# Side-chain edits to an antibody Fv against an actinomycete cold shock protein

The binder, an antibody Fv, covered a surface of β-strands, flanking loops and a short helical segment on a CspA-family cold shock protein from Actinomycetes. All structures and effects on binding were computed predictions, not laboratory measurements.

Target: MEHIGEPGRPEWIAGRVRQWRGDEGWGVIDSEATPGGCWCHFSAIQAEGYRELRDGEVVEFSFEKVEQDGWPFRAIAVQRMGPDISPDRL

Starting design: VH: EVQLVQSGAEVKKPGASVKVSCKASGYDFALFTMHWVRQAPGQGLEWIGGIFPLFGLTIYRRKFQGRVTMTADTSTSTVYMELSSLRSEDTAVYYCARRTFMGLLYWGQGTLVTVSS VL: DVQVTQSPSSLSASVGDRVTITCRSSQSLLSSTGDYRLSWYLHKPGKAPQLLIYEASNRYSGVPDRFSGSGSGTDFTLTISSLQPEDFATYYCMQDLVYPFTFGQGTKVEIK

Structure prediction before any mutation:
Amino acid sequence: MEHIGEPGRPEWIAGRVRQWRGDEGWGVIDSEATPGGCWCHFSAIQAEGYRELRDGEVVEFSFEKVEQDGWPFRAIAVQRMGPDISPDRL
Amino acid sequence: EVQLVQSGAEVKKPGASVKVSCKASGYDFALFTMHWVRQAPGQGLEWIGGIFPLFGLTIYRRKFQGRVTMTADTSTSTVYMELSSLRSEDTAVYYCARRTFMGLLYWGQGTLVTVSS
Amino acid sequence: DVQVTQSPSSLSASVGDRVTITCRSSQSLLSSTGDYRLSWYLHKPGKAPQLLIYEASNRYSGVPDRFSGSGSGTDFTLTISSLQPEDFATYYCMQDLVYPFTFGQGTKVEIK
């Protein structure tokens, strides 16, 4: 409870996906608010269907300062800036 | 304190374009998306689109695709919405709003755009 | 796109009445982190919309206690427990789970 926005909830900020490892289901989001990088598991992605990001994609996300696999931040929730695009594998 | 201050009312003829500005202060302009919402007389609120100012990345509601352009100037912390090929049904109050995890929390004061022949 | 439908479109009520407005979405608004991506707004003529309720049930800071939100999945409710003269306004729900964001069509609450 000590982040941007209302008490008890981290604020949603914008970032850019550095690299998405689709075969492993995780990637890293970059933002000025998360120096060093923010680790993101596919389960954090808010989507109607397939949960995947693409390299360079802009997202809105909330995060916590918790080291994950050497990354200083971990994403809590991630929303893609765009309609959910489901390839045929849902 | 977060503030969004919009440009003044506009009167336009059908077929013209209008460009509404929204100047932001009180927060880090580069970190947050900005959204535009309108209300035509007797109608409800309608989301038009959003922009991530740092990258200039935009997303528009499908019915406005091709007629709306949103841009940002980070040096002045200002977002612009331009709507072209105006019709009488585009008469509305246009709002900018900054998104938070709560939804659209901070709103500009609104800009009346009147389209009349 | 996710559709959001409000009911009723308008209502008349007296000061002190309990008012209930419903919002139904075409799909669940449950996010991956367990919150509902639904917010409620109050809109008065000549003023910008004001946030009342976020994440379906949380009152925004400074919003009077008579306003409450509830619901889950696809069905959500805004309740005004004792209507006051200043509550004359149009109320909207909005989903922001996925783009494009969508509003309900609005509920006009008229006093008397």

Numbering is sequential along each chain and follows no antibody scheme.

## Round 1: heavy-chain L57K

Introduced into the starting design, heavy-chain L57K produced a large predicted gain in binding and was carried forward. Both leucine and lysine at this CDR-H2 position lay against target Val58 and Met81, so the local contacts did not explain the gain. Elsewhere, light-chain Ser32 and Leu97 picked up contacts with target Gln46.

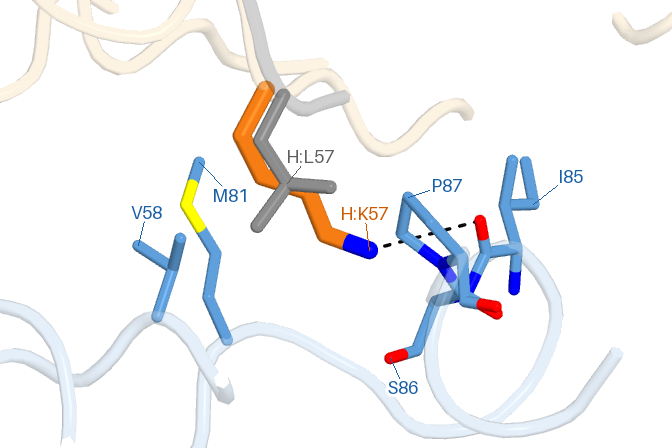
Heavy-chain L57K, with the old side chain gray, the new one orange and target residues, including Val58 and Met81, blue. Only one of the repeated predictions is pictured each time, with dashes for its possible hydrogen bonds; a bond that most other predictions lack is treated as absent in the text.

## Round 2: heavy-chain R99L

Heavy-chain R99L seemed to hurt predicted binding severely. The CDR-H3 arginine had formed a salt bridge with target Glu60, hydrogen-bonded to Gln79 and rested against Trp12. Leucine could supply neither polar interaction, and the complex could not be modelled reliably.

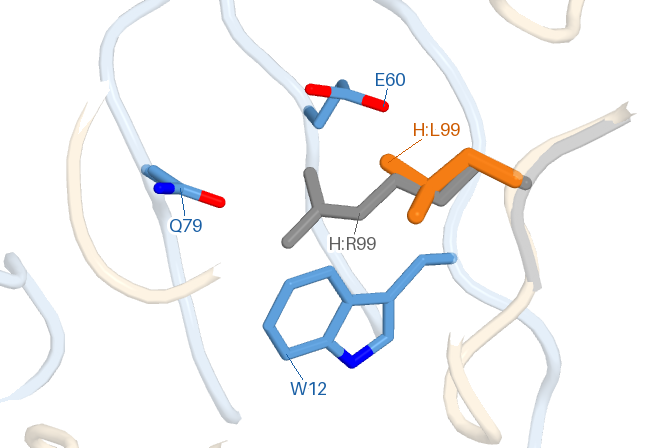
Heavy-chain R99L laid onto the earlier pose, with target Trp12, Glu60 and Gln79.

## Round 3: heavy-chain T33S, T100V and Y106W

In a word, the prediction for heavy-chain T33S, T100V and Y106W was worse. In CDR-H1, Ser33 kept the hydrogen bond to target Glu60 but lost threonine's packing. In CDR-H3, Val100 only grazed target Glu11, and Trp106 lost tyrosine's contact with target Ile4. This round alone could not apportion the loss.

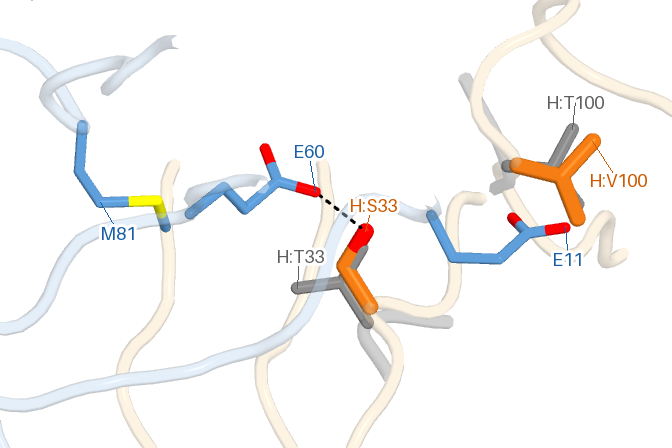
Heavy-chain T33S and T100V with target Glu11, Glu60 and Met81.

## Round 4: heavy-chain R99N

Once heavy-chain R99N was made, the binder was predicted to grip far more loosely than the best design so far. No dependable binding mode emerged. Although polar, asparagine is uncharged and was probably too short to replace arginine between target Glu60 and Gln79.

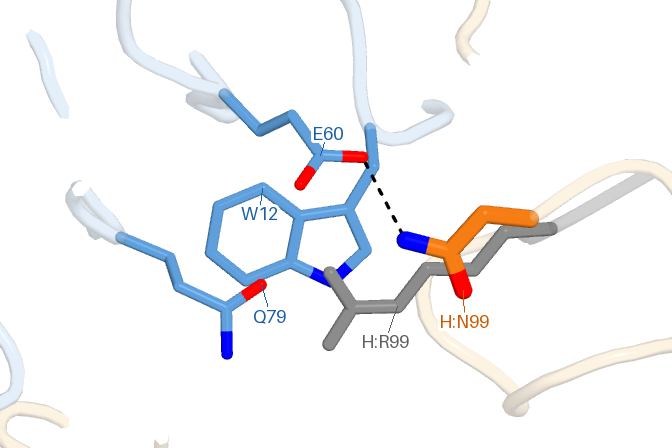
Heavy-chain R99N with target Trp12, Glu60 and Gln79.

## Round 5: heavy-chain K57A

With heavy-chain K57A, the modelled complex seemed about as tightly bound, and lysine stayed. Alanine still touched target Val58 but no longer reached Met81. The earlier gain may therefore have owed more to removing leucine than to adding a charge.

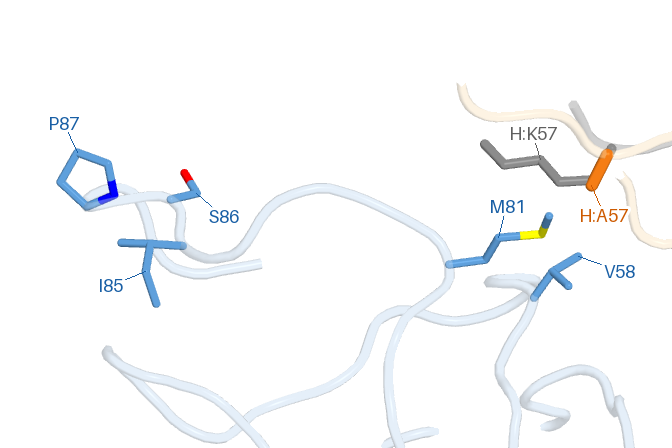
Heavy-chain K57A with target Val58 and Met81.

## Round 6: heavy-chain I59P

Heavy-chain I59P neither raised nor lowered predicted affinity appreciably and was not kept. Proline gave up the CDR-H2 isoleucine's contacts with target Met81 and Gly82, suggesting that they contributed little.

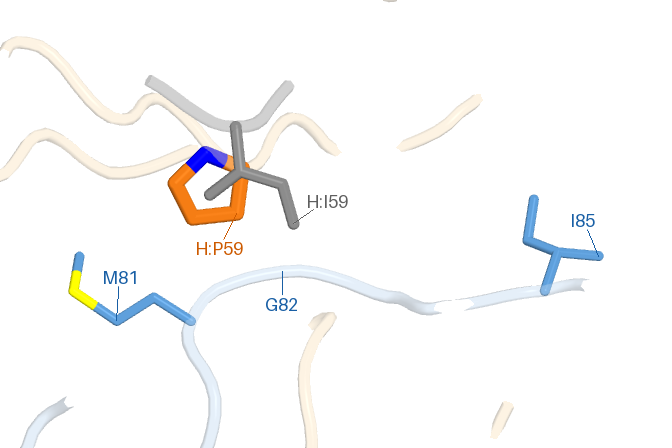
Heavy-chain I59P with target Met81, Gly82 and Ile85.

## Round 7: light-chain Y60N

Light-chain Y60N produced essentially no net change in computed binding and was set aside. The CDR-L2 tyrosine had only brushed target Glu2, and asparagine found no lasting partner, as suited a peripheral position.

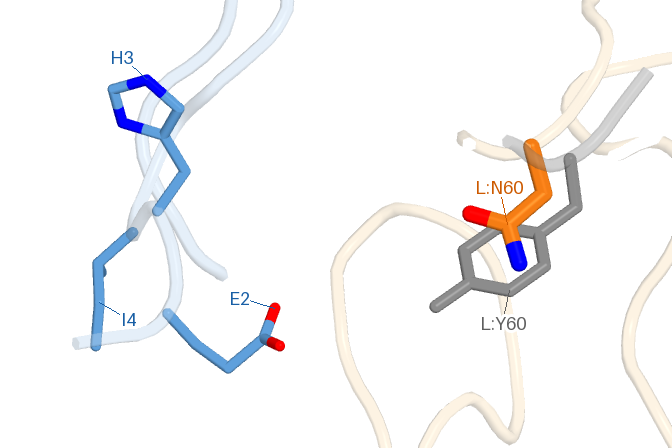
Light-chain Y60N with target Glu2, His3 and Ile4.

## Round 8: heavy-chain F101M, light-chain Y54F and Y60V

Heavy-chain F101M with light-chain Y54F and Y60V appeared to weaken predicted binding greatly. In CDR-H3, methionine retained target Glu11 and Trp12 but lost the ring's contacts with Gly5 and Arg9. In the light-chain framework, Phe54 lost tyrosine's contact with target Glu6, while light-chain Val60 made no stable contact. Poorer coverage of the target's N-terminal loop was a plausible cause, though no edit was isolated.

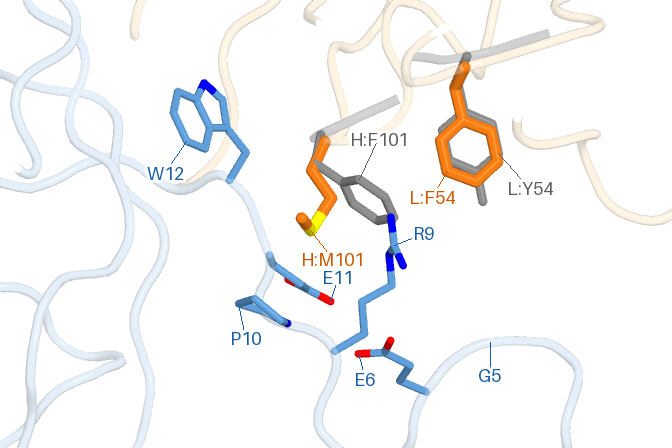
Heavy-chain F101M and light-chain Y54F with target Gly5, Glu6, Arg9, Glu11 and Trp12.

## Round 9: heavy-chain T33S

For heavy-chain T33S alone, the computed verdict was worse. Serine again hydrogen-bonded to target Glu60 without packing against it. The binder shifted, and heavy-chain Arg99 and Phe101 both lost target Trp12, suggesting that threonine's methyl group had helped seat the interface.

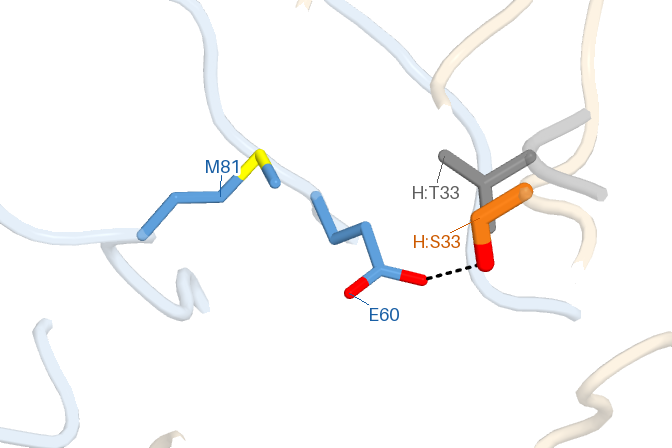
Heavy-chain T33S with target Glu60 and Met81.

## Round 10: heavy-chain R99F

After heavy-chain R99F, the binder was expected to hold the target far more loosely. It could not be placed with confidence. Aromatic bulk apparently could not replace arginine's charge and hydrogen-bond donors beside target Glu60 and Gln79.

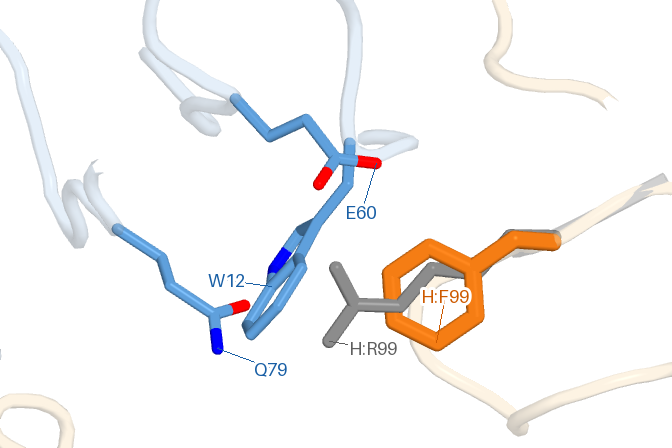
Heavy-chain R99F laid onto the earlier pose, with target Trp12, Glu60 and Gln79.

## Round 11: light-chain S32Q

With light-chain S32Q, the predicted complex looked about as tight, and serine stayed. In CDR-L1, glutamine kept the backbone hydrogen bond to target Gln46 and exchanged a bond to the Ile45 backbone for one to Arg51. The polar exchange may have been roughly even.

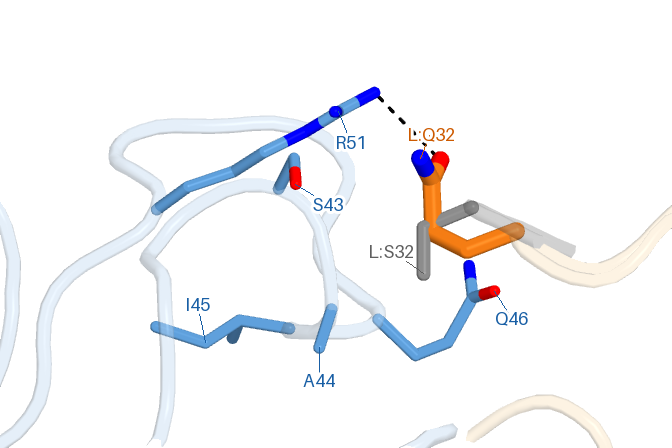
Light-chain S32Q with target Ile45, Gln46 and Arg51.

## Round 12: heavy-chain G50D

Relative to the best design so far, heavy-chain G50D sharply lowered predicted affinity. The CDR-H2 glycine had scarcely reached target Met81, and aspartate left no reliable arrangement of the complex. There was probably little room for a charged side chain beside that nonpolar residue.

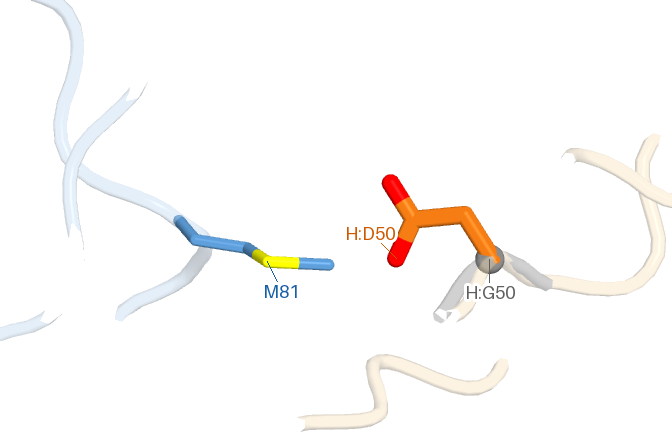
Heavy-chain G50D laid onto the earlier pose, with target Met81.

## Round 13: heavy-chain F55W

Heavy-chain F55W produced no clear change in modelled binding and was not adopted. The larger CDR-H2 ring still lay against target Gly15 and Arg16 but lost Val58, so either aromatic seemed adequate.

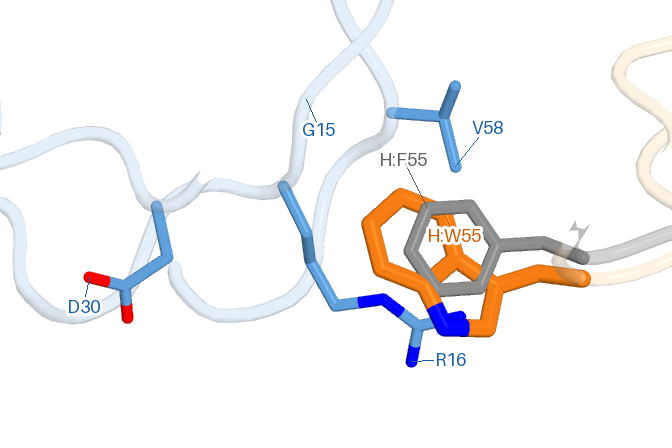
Heavy-chain F55W with target Gly15, Arg16 and Val58.

## Round 14: heavy-chain T33Y

Heavy-chain T33Y seemed to damage predicted binding badly. Threonine had fitted against target Glu60, whereas tyrosine gave no trustworthy placement, probably because its ring was too large for the site.

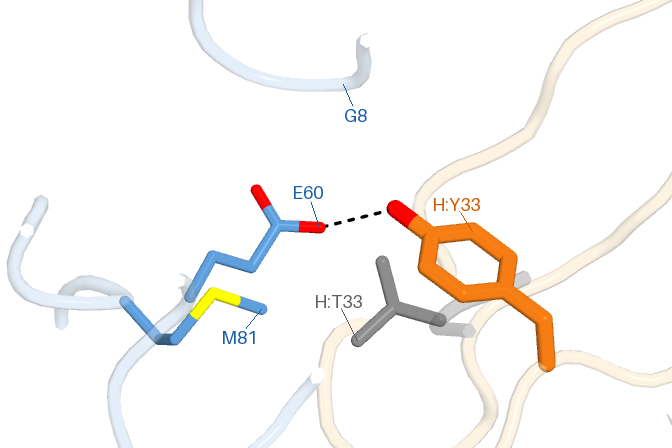
Heavy-chain T33Y with target Gly8, Glu60 and Met81.

## Round 15: light-chain S32V

The prediction for light-chain S32V was, in a word, better, and the edit was carried forward. Valine lost serine's hydrogen bond to target Ile45, kept the backbone bond to Gln46 and nestled against Ala44, Gln46 and Ala77. This alanine-lined patch apparently suited a compact nonpolar group better than serine or glutamine.

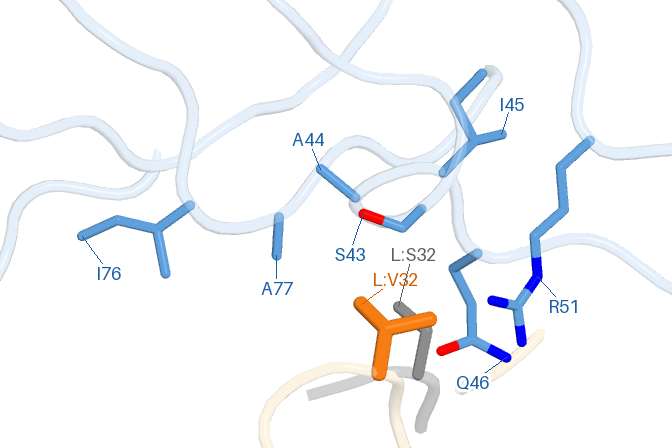
Light-chain S32V with target Ala44, Ile45, Gln46 and Ala77.

## Round 16: heavy-chain K57A, light-chain D35N and Y60E

Once heavy-chain K57A and light-chain D35N and Y60E were made, the predicted grip roughly matched that of the best design so far, and none was kept. Alanine again retained target Val58 and lost Met81. Neither residue at CDR-L1 position 35 engaged the target steadily, and light-chain Glu60 lost only a glancing contact with target Glu6.

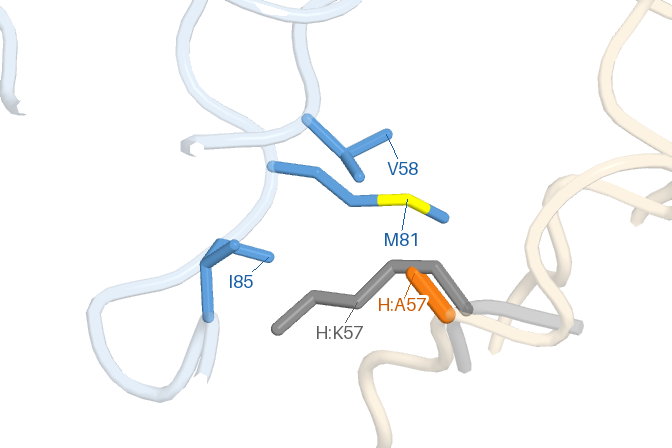
Heavy-chain K57A with target Val58, Met81 and Ile85.

## Round 17: heavy-chain T33I, light-chain Y60F and L97R

With heavy-chain T33I and light-chain Y60F and L97R, the modelled complex seemed more tightly bound, and all three were carried forward. Isoleucine, β-branched like threonine, preserved packing against target Glu60 and Met81 without the hydrogen bond. In CDR-L3, arginine kept leucine's contact with target Gln46 and backbone bond to Gln79, while light-chain Phe60 had no persistent partner. These contacts did not explain the gain, and no single edit could be credited.

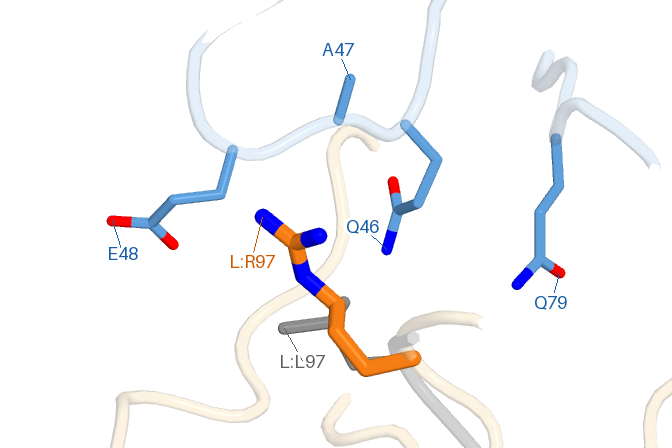
Light-chain L97R with target Gln46, Glu48 and Gln79.

## Round 18: light-chain V98L

Light-chain V98L left predicted affinity about level and was not retained. The CDR-L3 side chain moved from target Asp84 to Ala47, apparently trading one modest contact for another.

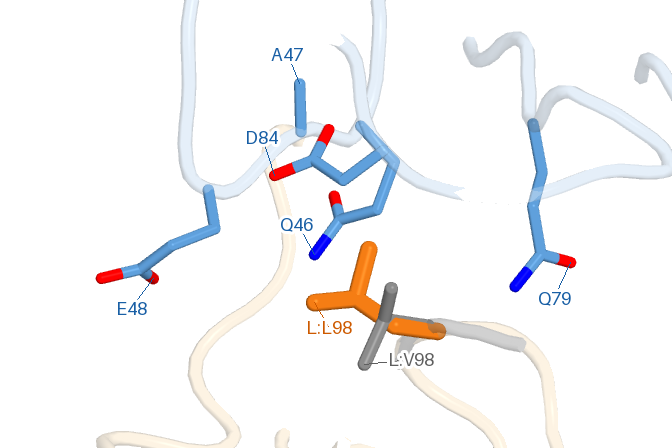
Light-chain V98L with target Ala47 and Asp84.

## The final design and what the target favored

The overall best design came from round 17 and was predicted to bind far better than the start, with a confidently modelled interface. It carried heavy-chain T33I and L57K and light-chain S32V, Y60F and L97R.

Final design: VH: EVQLVQSGAEVKKPGASVKVSCKASGYDFALFIMHWVRQAPGQGLEWIGGIFPLFGKTIYRRKFQGRVTMTADTSTSTVYMELSSLRSEDTAVYYCARRTFMGLLYWGQGTLVTVSS VL: DVQVTQSPSSLSASVGDRVTITCRSSQSLLSVTGDYRLSWYLHKPGKAPQLLIYEASNRFSGVPDRFSGSGSGTDFTLTISSLQPEDFATYYCMQDRVYPFTFGQGTKVEIK

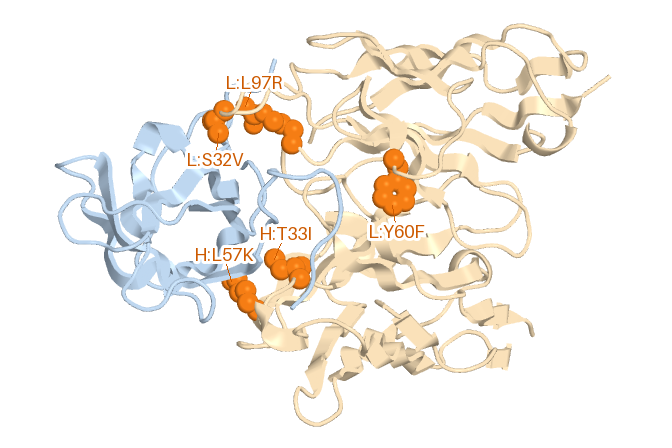
The final complex, with the target pale blue, the binder pale orange and side chains that differ from the start as orange spheres.

The predictions most clearly favored arginine at heavy-chain 99, paired with target Glu60 and Gln79. They also favored a β-branched residue at heavy-chain 33, glycine over aspartate at heavy-chain 50, lysine or alanine at heavy-chain 57, and a compact nonpolar residue at light-chain 32. Heavy-chain Phe101 and light-chain Tyr54 appeared worth keeping against the target's N-terminal loop, although they were only changed together. Heavy-chain 55 and 59 and light-chain 60 and 98 tolerated substitution. The changes to avoid, by these predictions, were replacing heavy-chain Arg99, shrinking or greatly enlarging heavy-chain 33, placing an acid at heavy-chain 50 and using leucine at heavy-chain 57.